# Nanobody variants against 2-hydroxychromene-2-carboxylate isomerase

Target, 2-hydroxychromene-2-carboxylate isomerase from Pseudomonadota: MAALEFWFDFGSNYSYLSAMRIEALAREKQVPVIWKPFLLGVVFKALGWETSPFILQKLKGDYMWRDMARQCEKYGLPWRQPGTFPRTALLPMRVALIGADQGWIAPFARSMMTMNFAEDRDIDNLEAVSEALEGLGLNARATLALALTQDNKLRLRRQTEQAQALKLFGAPSFLSGGELFWGNDRLDDALAHAAASRR

Starting nanobody: QVQLVESGGGMVQPGGSLRLSCAASGFKLSFYVMHWVRRAPGKGPEWVSTISQGNGKTSYADSVEGRFTISRDNAKNTLYLQMNSLKPEDTALYYCAKSFFPSYDDKYDYWGQGTQVTVSS

Here is the predicted structure of the unmutated complex.
Amino acid sequence: MAALEFWFDFGSNYSYLSAMRIEALAREKQVPVIWKPFLLGVVFKALGWETSPFILQKLKGDYMWRDMARQCEKYGLPWRQPGTFPRTALLPMRVALIGADQGWIAPFARSMMTMNFAEDRDIDNLEAVSEALEGLGLNARATLALALTQDNKLRLRRQTEQAQALKLFGAPSFLSGGELFWGNDRLDDALAHAAASRR
Amino acid sequence: QVQLVESGGGMVQPGGSLRLSCAASGFKLSFYVMHWVRRAPGKGPEWVSTISQGNGKTSYADSVEGRFTISRDNAKNTLYLQMNSLKPEDTALYYCAKSFFPSYDDKYDYWGQGTQVTVSS
Repeated sequence: MAALEFWFDFGSNYSYLSAMRIEALAREKQVPVIWKPFLLGVVFKALGWETSPFILQKLKGDYMWRDMARQCEKYGLPWRQPGTFPRTALLPMRVALIGADQGWIAPFARSMMTMNFAEDRDIDNLEAVSEALEGLGLNARATLALALTQDNKLRLRRQTEQAQALKLFGAPSFLSGGELFWGNDRLDDALAHAAASRR
Repeated sequence: QVQLVESGGGMVQPGGSLRLSCAASGFKLSFYVMHWVRRAPGKGPEWVSTISQGNGKTSYADSVEGRFTISRDNAKNTLYLQMNSLKPEDTALYYCAKSFFPSYDDKYDYWGQGTQVTVSS
């Protein structure tokens, strides 16, 4: 059985498109999804980027925001262009690792992405994360305590180092049997590859 | 060689005003999300205000909304915080901070050294 690895950062706008759709699409193809939080900003810095190319090239940035609106309309996703971009997401990414262990990462991720990209809210704070956890019926205080342990902080570092070792350079990224697919516009291709590799 | 240097702090009576400045070098302020963060005695850091990159959408903590104004001058590469109607609870060390590439341990990648604001009668 071939699983698809979905590598994402909650600050990534194109990851929103994939995060909101991947579970339904993967279920249709009977492909298991492994959610892989990683710190995209660390990857960018290691690649020598001082800032986002969308900021340096205003025309590309303007196009990206128009494209996001078109893709959200196409997929029927709620969309509000963020007033602050990118938003940091260090705390939510740490919590997402606990959700991967305990089996609730997918609905947690959808909640965080909705706050950031549909509600134009800051997500890197205790209040926003607690709201999402409580909305899932989870004990926010206990979950946050686990997420803030040094062991869990090191897990996020090691997973980000793994992303670099796998040569990821952006988000969303998908790995199917070691084959890298980059971008929301490759989600269907990545799922088809994973489904074809089932034996 | 990134540097952020805050200035303009001091002692002021309740109801008074101060304007803080943050001179940046080694990068262009307009490319990054910039923040004011404060640390009151015996407390952890508290976010105060944010200005986005580019044309600069602003946001504020509830405790300062309507009293404080964040702004920047791109030509001088300087961030400002205009603080009006100051209260004793605004007493803190005020830092400007930059975010874009969070480290493993901090969502802000650079901090200034801070400037002290003291509001007392």

All structures and binding outcomes here were predicted computationally, and none was measured in an experiment. Residues are numbered sequentially along each chain, not by an antibody scheme.

## The site

The nanobody met a surface of target loops and helices with all three of its CDRs. In CDR1, Phe31 lay against target Leu56, Tyr32 hydrogen-bonded to the backbone of target Glu50, and Val33 rested on target Thr84. In CDR2, Ser52 and Gln53 hydrogen-bonded to the backbone of the target loop around Thr84, and Lys57 formed a salt bridge with target Asp120. CDR3 contributed the rings of Phe100, Phe101 and Tyr104, together with Lys107. This sequence served as the first working design.

## CDR2 and the middle of CDR3

Q53L, in CDR2, was predicted to weaken binding. The glutamine had lain against target Ile55 and hydrogen-bonded to the backbone of target Phe85. Leucine is similar in size but has no polar group to make that bond, which may explain the loss. The variant could not be placed reliably on the target, and Gln53 stayed.

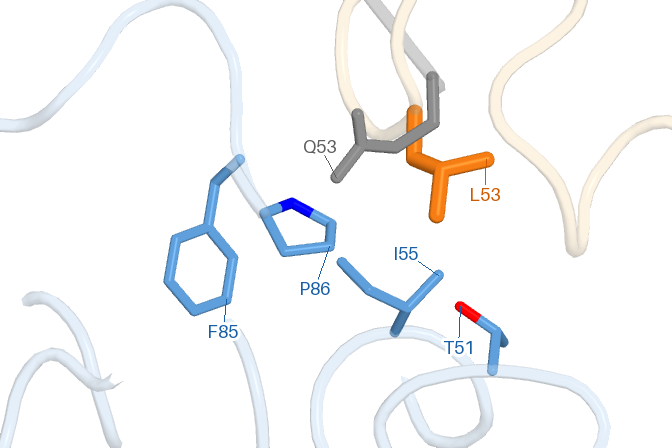
Q53L near target Thr51, Ile55, Phe85 and Pro86, with the old side chain in gray, the new one in orange and target residues in blue. Throughout, dashed lines are the polar contacts of just the one model drawn; a bond that most other predictions lack is treated as absent in the text.

A design combining S52T in CDR2 with S103F in CDR3 ranked worse than the working design. Binder Ser52 had hydrogen-bonded to the backbone of target Gly83, while Ser103 only grazed target Leu39 and Leu90. Both edits added bulk, but the resulting complex was uncertain and this design alone could not separate their effects. Neither was kept.

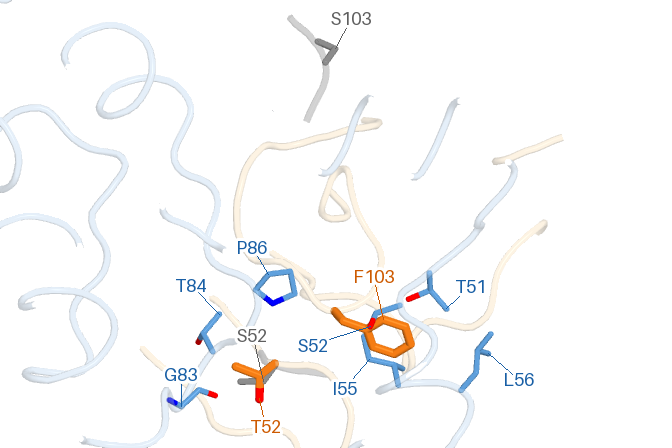
S52T and S103F, overlaid on the earlier design's pose, with target Thr51, Ile55, Leu56, Gly83, Thr84 and Pro86.

Y104F, in CDR3, left predicted binding about the same. Phenylalanine retained the packing against target Val42, Arg157 and Thr160 and the main-chain hydrogen bond to target Arg94, although contact with target Leu39 lapsed. The ring and backbone therefore seemed to matter more than the hydroxyl in this setting. The working design kept its tyrosine.

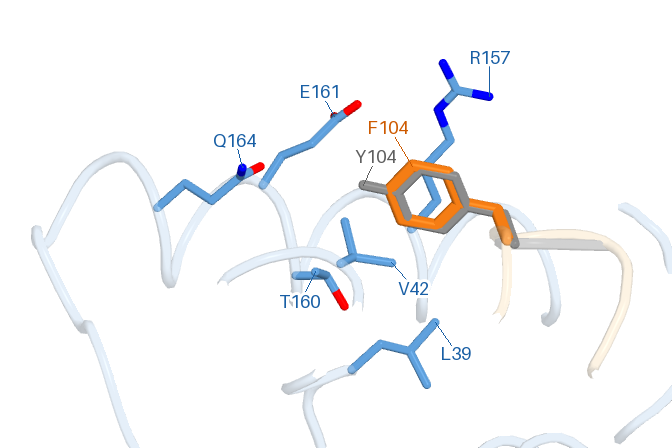
Y104F among target Leu39, Val42, Arg157, Thr160, Glu161 and Gln164.

With P102L, also in CDR3, the nanobody was less likely to bind, by the model. Proline had made only marginal contact with target Val42, and no dependable arrangement emerged for leucine. A larger hydrophobic side chain can fill a gap, but there may have been too little room beside this target helix. The edit was dropped.

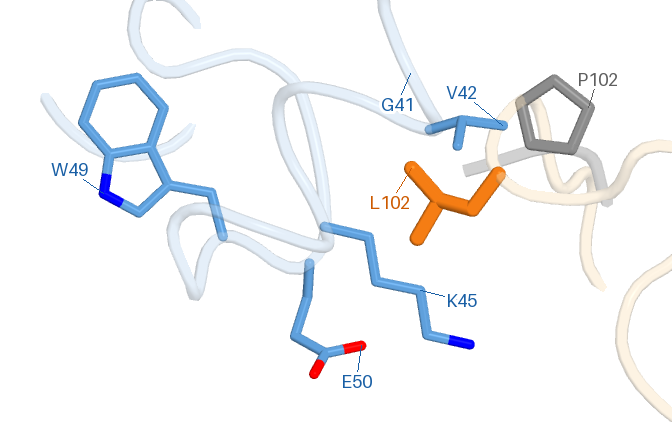
P102L beside target Gly41, Val42, Lys45, Trp49 and Glu50.

S52T on its own was predicted to destabilize the complex and was not kept. Threonine retains a hydroxyl that could in principle bond to the target Gly83 backbone as serine did, yet the binding mode became uncertain. Its extra methyl group may have crowded the loop or turned the hydroxyl away. This edit could thus account for the earlier paired result, leaving the effect of S103F unknown.

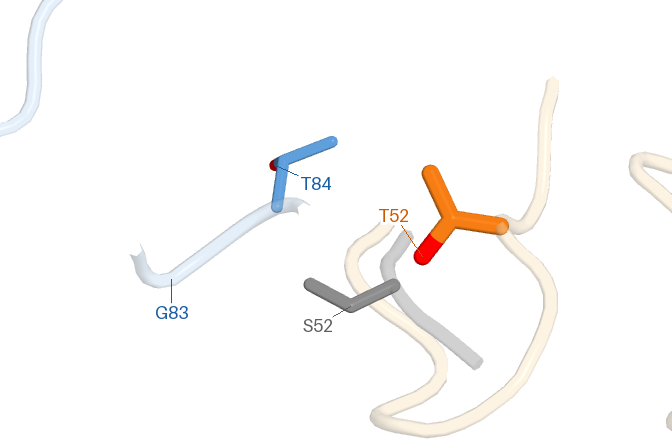
S52T next to target Gly83 and Thr84.

S52Y also ranked worse, so serine remained. Tyrosine carries its hydroxyl at the far end of a ring, probably too distant to reproduce the short link to target Gly83, and the variant had no well-defined placement. Both replacements suggested that this close approach to the target backbone suited a very small polar residue.

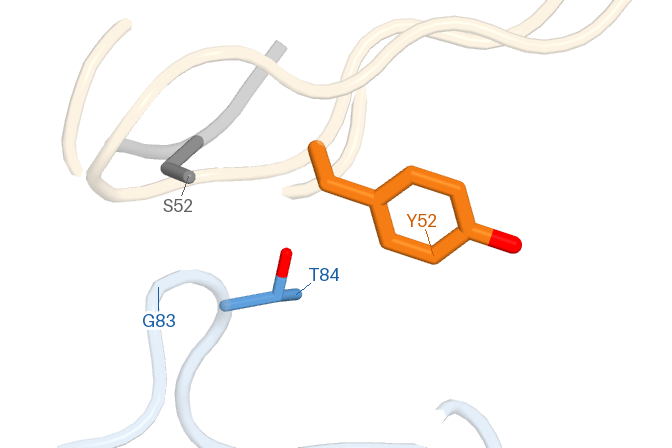
S52Y next to target Gly83 and Thr84.

## Around the target loop from Thr84 to Pro86

Predicted binding was weaker with V33L, in CDR1, and the edit was set aside. Valine had packed against target Thr84, whereas the leucine's contacts could not be assigned with confidence. Both residues are hydrophobic, so the longer reach of leucine was a likelier cause than any change in polarity.

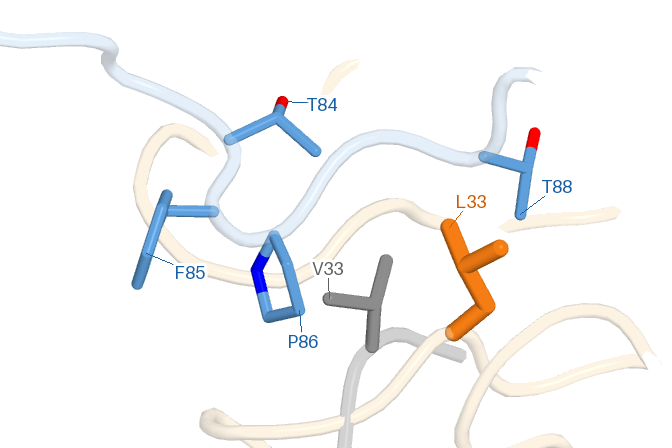
V33L facing target Thr84, Phe85, Pro86 and Thr88.

F100A, in CDR3, was predicted to weaken binding. The phenyl ring had spanned two target loops, touching Thr51 and Ser52 on one and Pro86 on the other. The methyl group of alanine presumably could not bridge them, and the model found no convincing complex. Phe100 was retained.

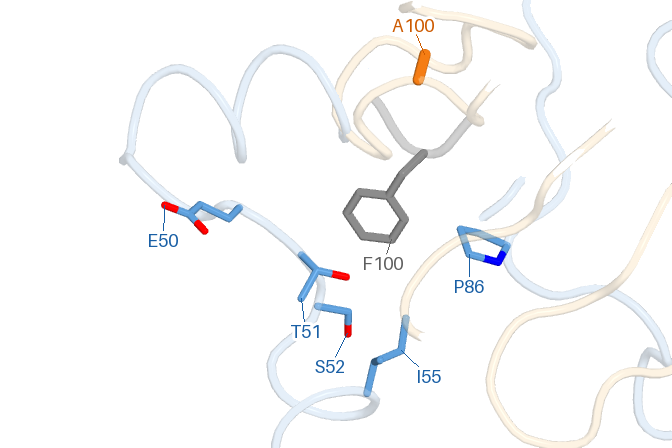
F100A, overlaid on the earlier design's pose, with target Glu50, Thr51, Ser52, Ile55 and Pro86.

Q53W ranked below the working design and was discarded. Glutamine's contacts with target Ile55 and Phe85 gave way to an unresolved interface. Tryptophan offers both packing surface and a hydrogen-bond donor, but its broad, rigid double ring may not have fitted between these residues.

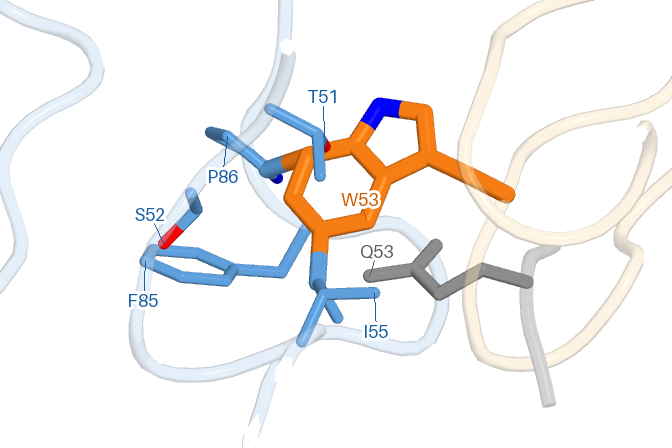
Q53W near target Thr51, Ser52, Ile55, Phe85 and Pro86.

## The target helix at Gly41 and its neighboring loops

P102G was predicted to strengthen binding greatly. Glycine itself only brushed target Gly41 and Val42, much as proline had brushed Val42. The new packing came from its neighbors, as binder Phe100 reached target Lys45 and binder Phe101 reached target Thr88. Removing the proline ring probably relieved crowding or freed the CDR3 backbone, letting the aromatic residues settle. Leucine had also removed that ring, so small size appeared to matter too. This variant became the working design.

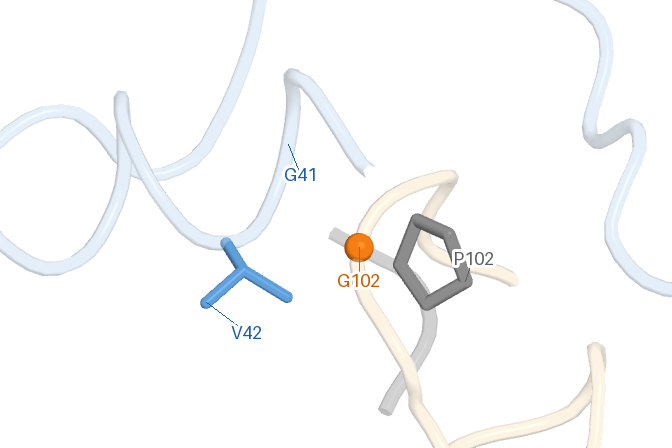
P102G beside target Gly41 and Val42.

Adding Y32F, in CDR1, gave a design that ranked far better again. In the working design, Tyr32 packed against target Glu50 without the backbone hydrogen bond seen at the start, and phenylalanine made the same contact. The contacts therefore did not explain the gain, though shedding a partly buried, unpaired hydroxyl was one possibility. Y32F was carried forward with P102G.

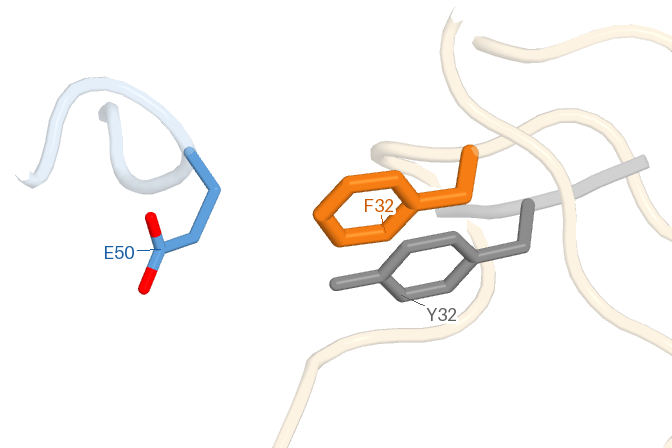
Y32F against target Glu50.

V33I made this doubly edited nanobody far less likely to bind, by the model. Valine had still rested on target Thr84, and with isoleucine the nanobody could not be positioned reliably. Isoleucine keeps the branching of valine and adds just one carbon. Together with V33L, this pointed to a tight size limit, and Val33 stayed.

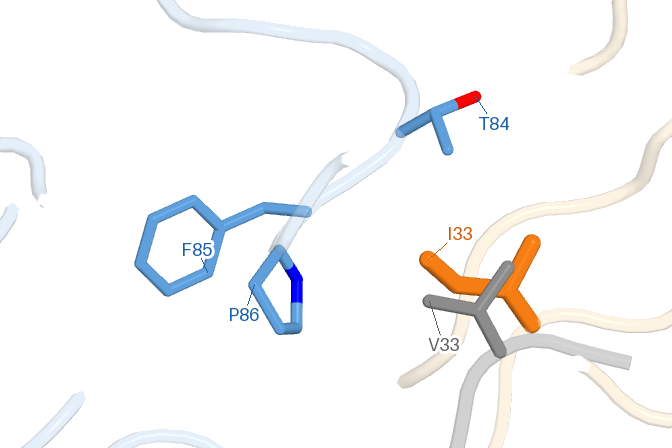
V33I facing target Thr84, Phe85 and Pro86.

F101S, in CDR3, was predicted to destabilize the complex severely. The ring had nestled among target Gly11, Leu40, Gly41, Phe44 and Pro86, whereas serine packed only against target Thr88. A small polar residue probably left this largely nonpolar pocket unfilled, and a new contact between binder Phe100 and target Glu50 did not compensate. The edit was not adopted.

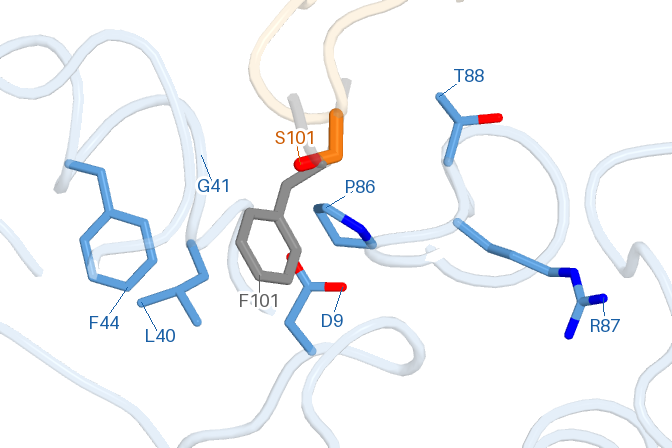
F101S among target Asp9, Leu40, Gly41, Phe44, Pro86, Arg87 and Thr88.

## CDR2 and CDR3 along target Phe85 to Leu90

Q53Y and G102A, made together, gave stronger predicted binding. Tyr53 gave up glutamine's hydrogen bond to the target Phe85 backbone, but packed against target Ile55 and Phe85 and hydrogen-bonded to target Trp65. Its single ring and terminal hydroxyl offered a combination that neither leucine nor tryptophan had. Ala102 met target Leu90, where glycine had only skimmed Gly41, Val42 and Thr88, and binder Tyr104 gained a hydrogen bond to target Gln164. Neither edit was tested alone, so the gain could not be assigned to either. Both entered the working design.

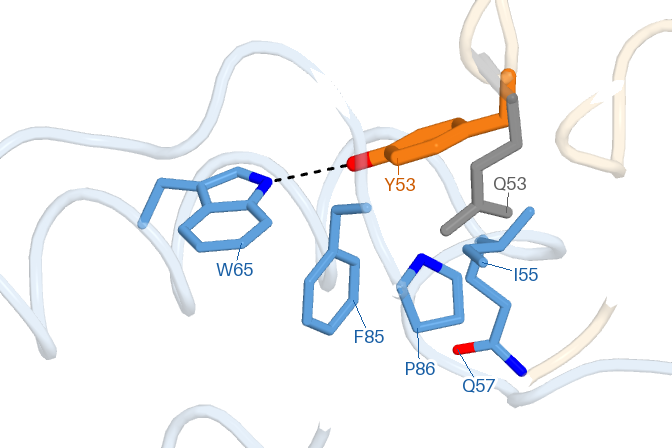
Q53Y with target Ile55, Gln57, Trp65, Phe85 and Pro86.

S99D, near the start of CDR3, ranked far worse and was not kept. Serine had made only glancing contact with target Thr88, and the aspartate variant gave no trustworthy complex, so contacts offered little explanation. A negative charge may have been costly to bury here, or may have disturbed the loop presenting binder Phe100 and Phe101.

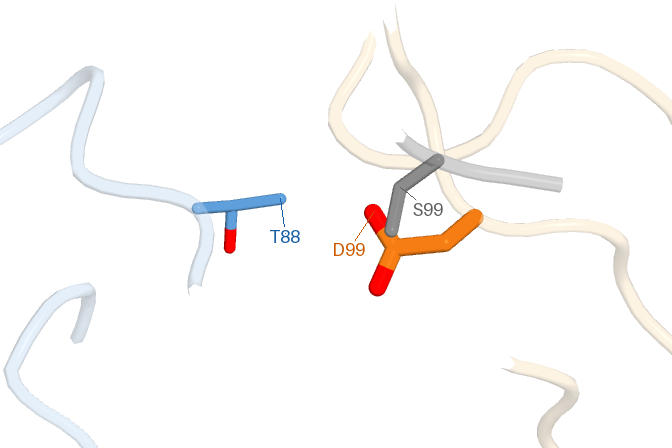
S99D near target Thr88.

## The whole interface

The best design carried Y32F, Q53Y and P102A relative to the start. It ranked far better than the starting nanobody, and its interface was predicted with confidence.

Final nanobody: QVQLVESGGGMVQPGGSLRLSCAASGFKLSFFVMHWVRRAPGKGPEWVSTISYGNGKTSYADSVEGRFTISRDNAKNTLYLQMNSLKPEDTALYYCAKSFFASYDDKYDYWGQGTQVTVSS

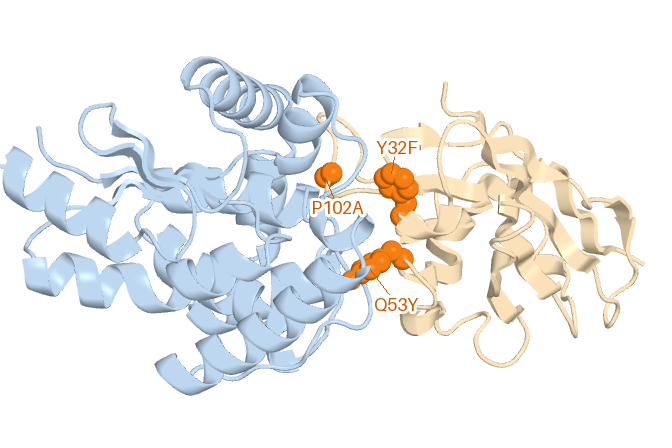
The final complex, with the target in pale blue, the binder in pale orange and the side chains changed by Y32F, Q53Y and P102A as orange spheres.

The predictions favored a binder with an aromatic CDR3: Phe100 bridging the target loops at Thr51 and Pro86, Phe101 filling the pocket by target Leu40 and Gly41, and tyrosine or phenylalanine at 104 against target Val42, Arg157 and Thr160. Beside these rings they favored a small residue at binder position 102, either glycine or the alanine that was tested only alongside Tyr53. In the other CDRs they favored phenylalanine at 32, valine at 33, serine at 52 and, with Ala102, a tyrosine at 53 reaching target Trp65. Binder Lys57 and Lys107 retained polar links to target Asp120 and Asp124, respectively, but were never varied.

The predictions disfavored extra bulk at binder positions 33 and 52, where the nanobody approached target Gly83 to Phe85. They also weighed against leucine or tryptophan at 53, aspartate at 99, proline or leucine at 102, and loss of either ring at 100 or 101.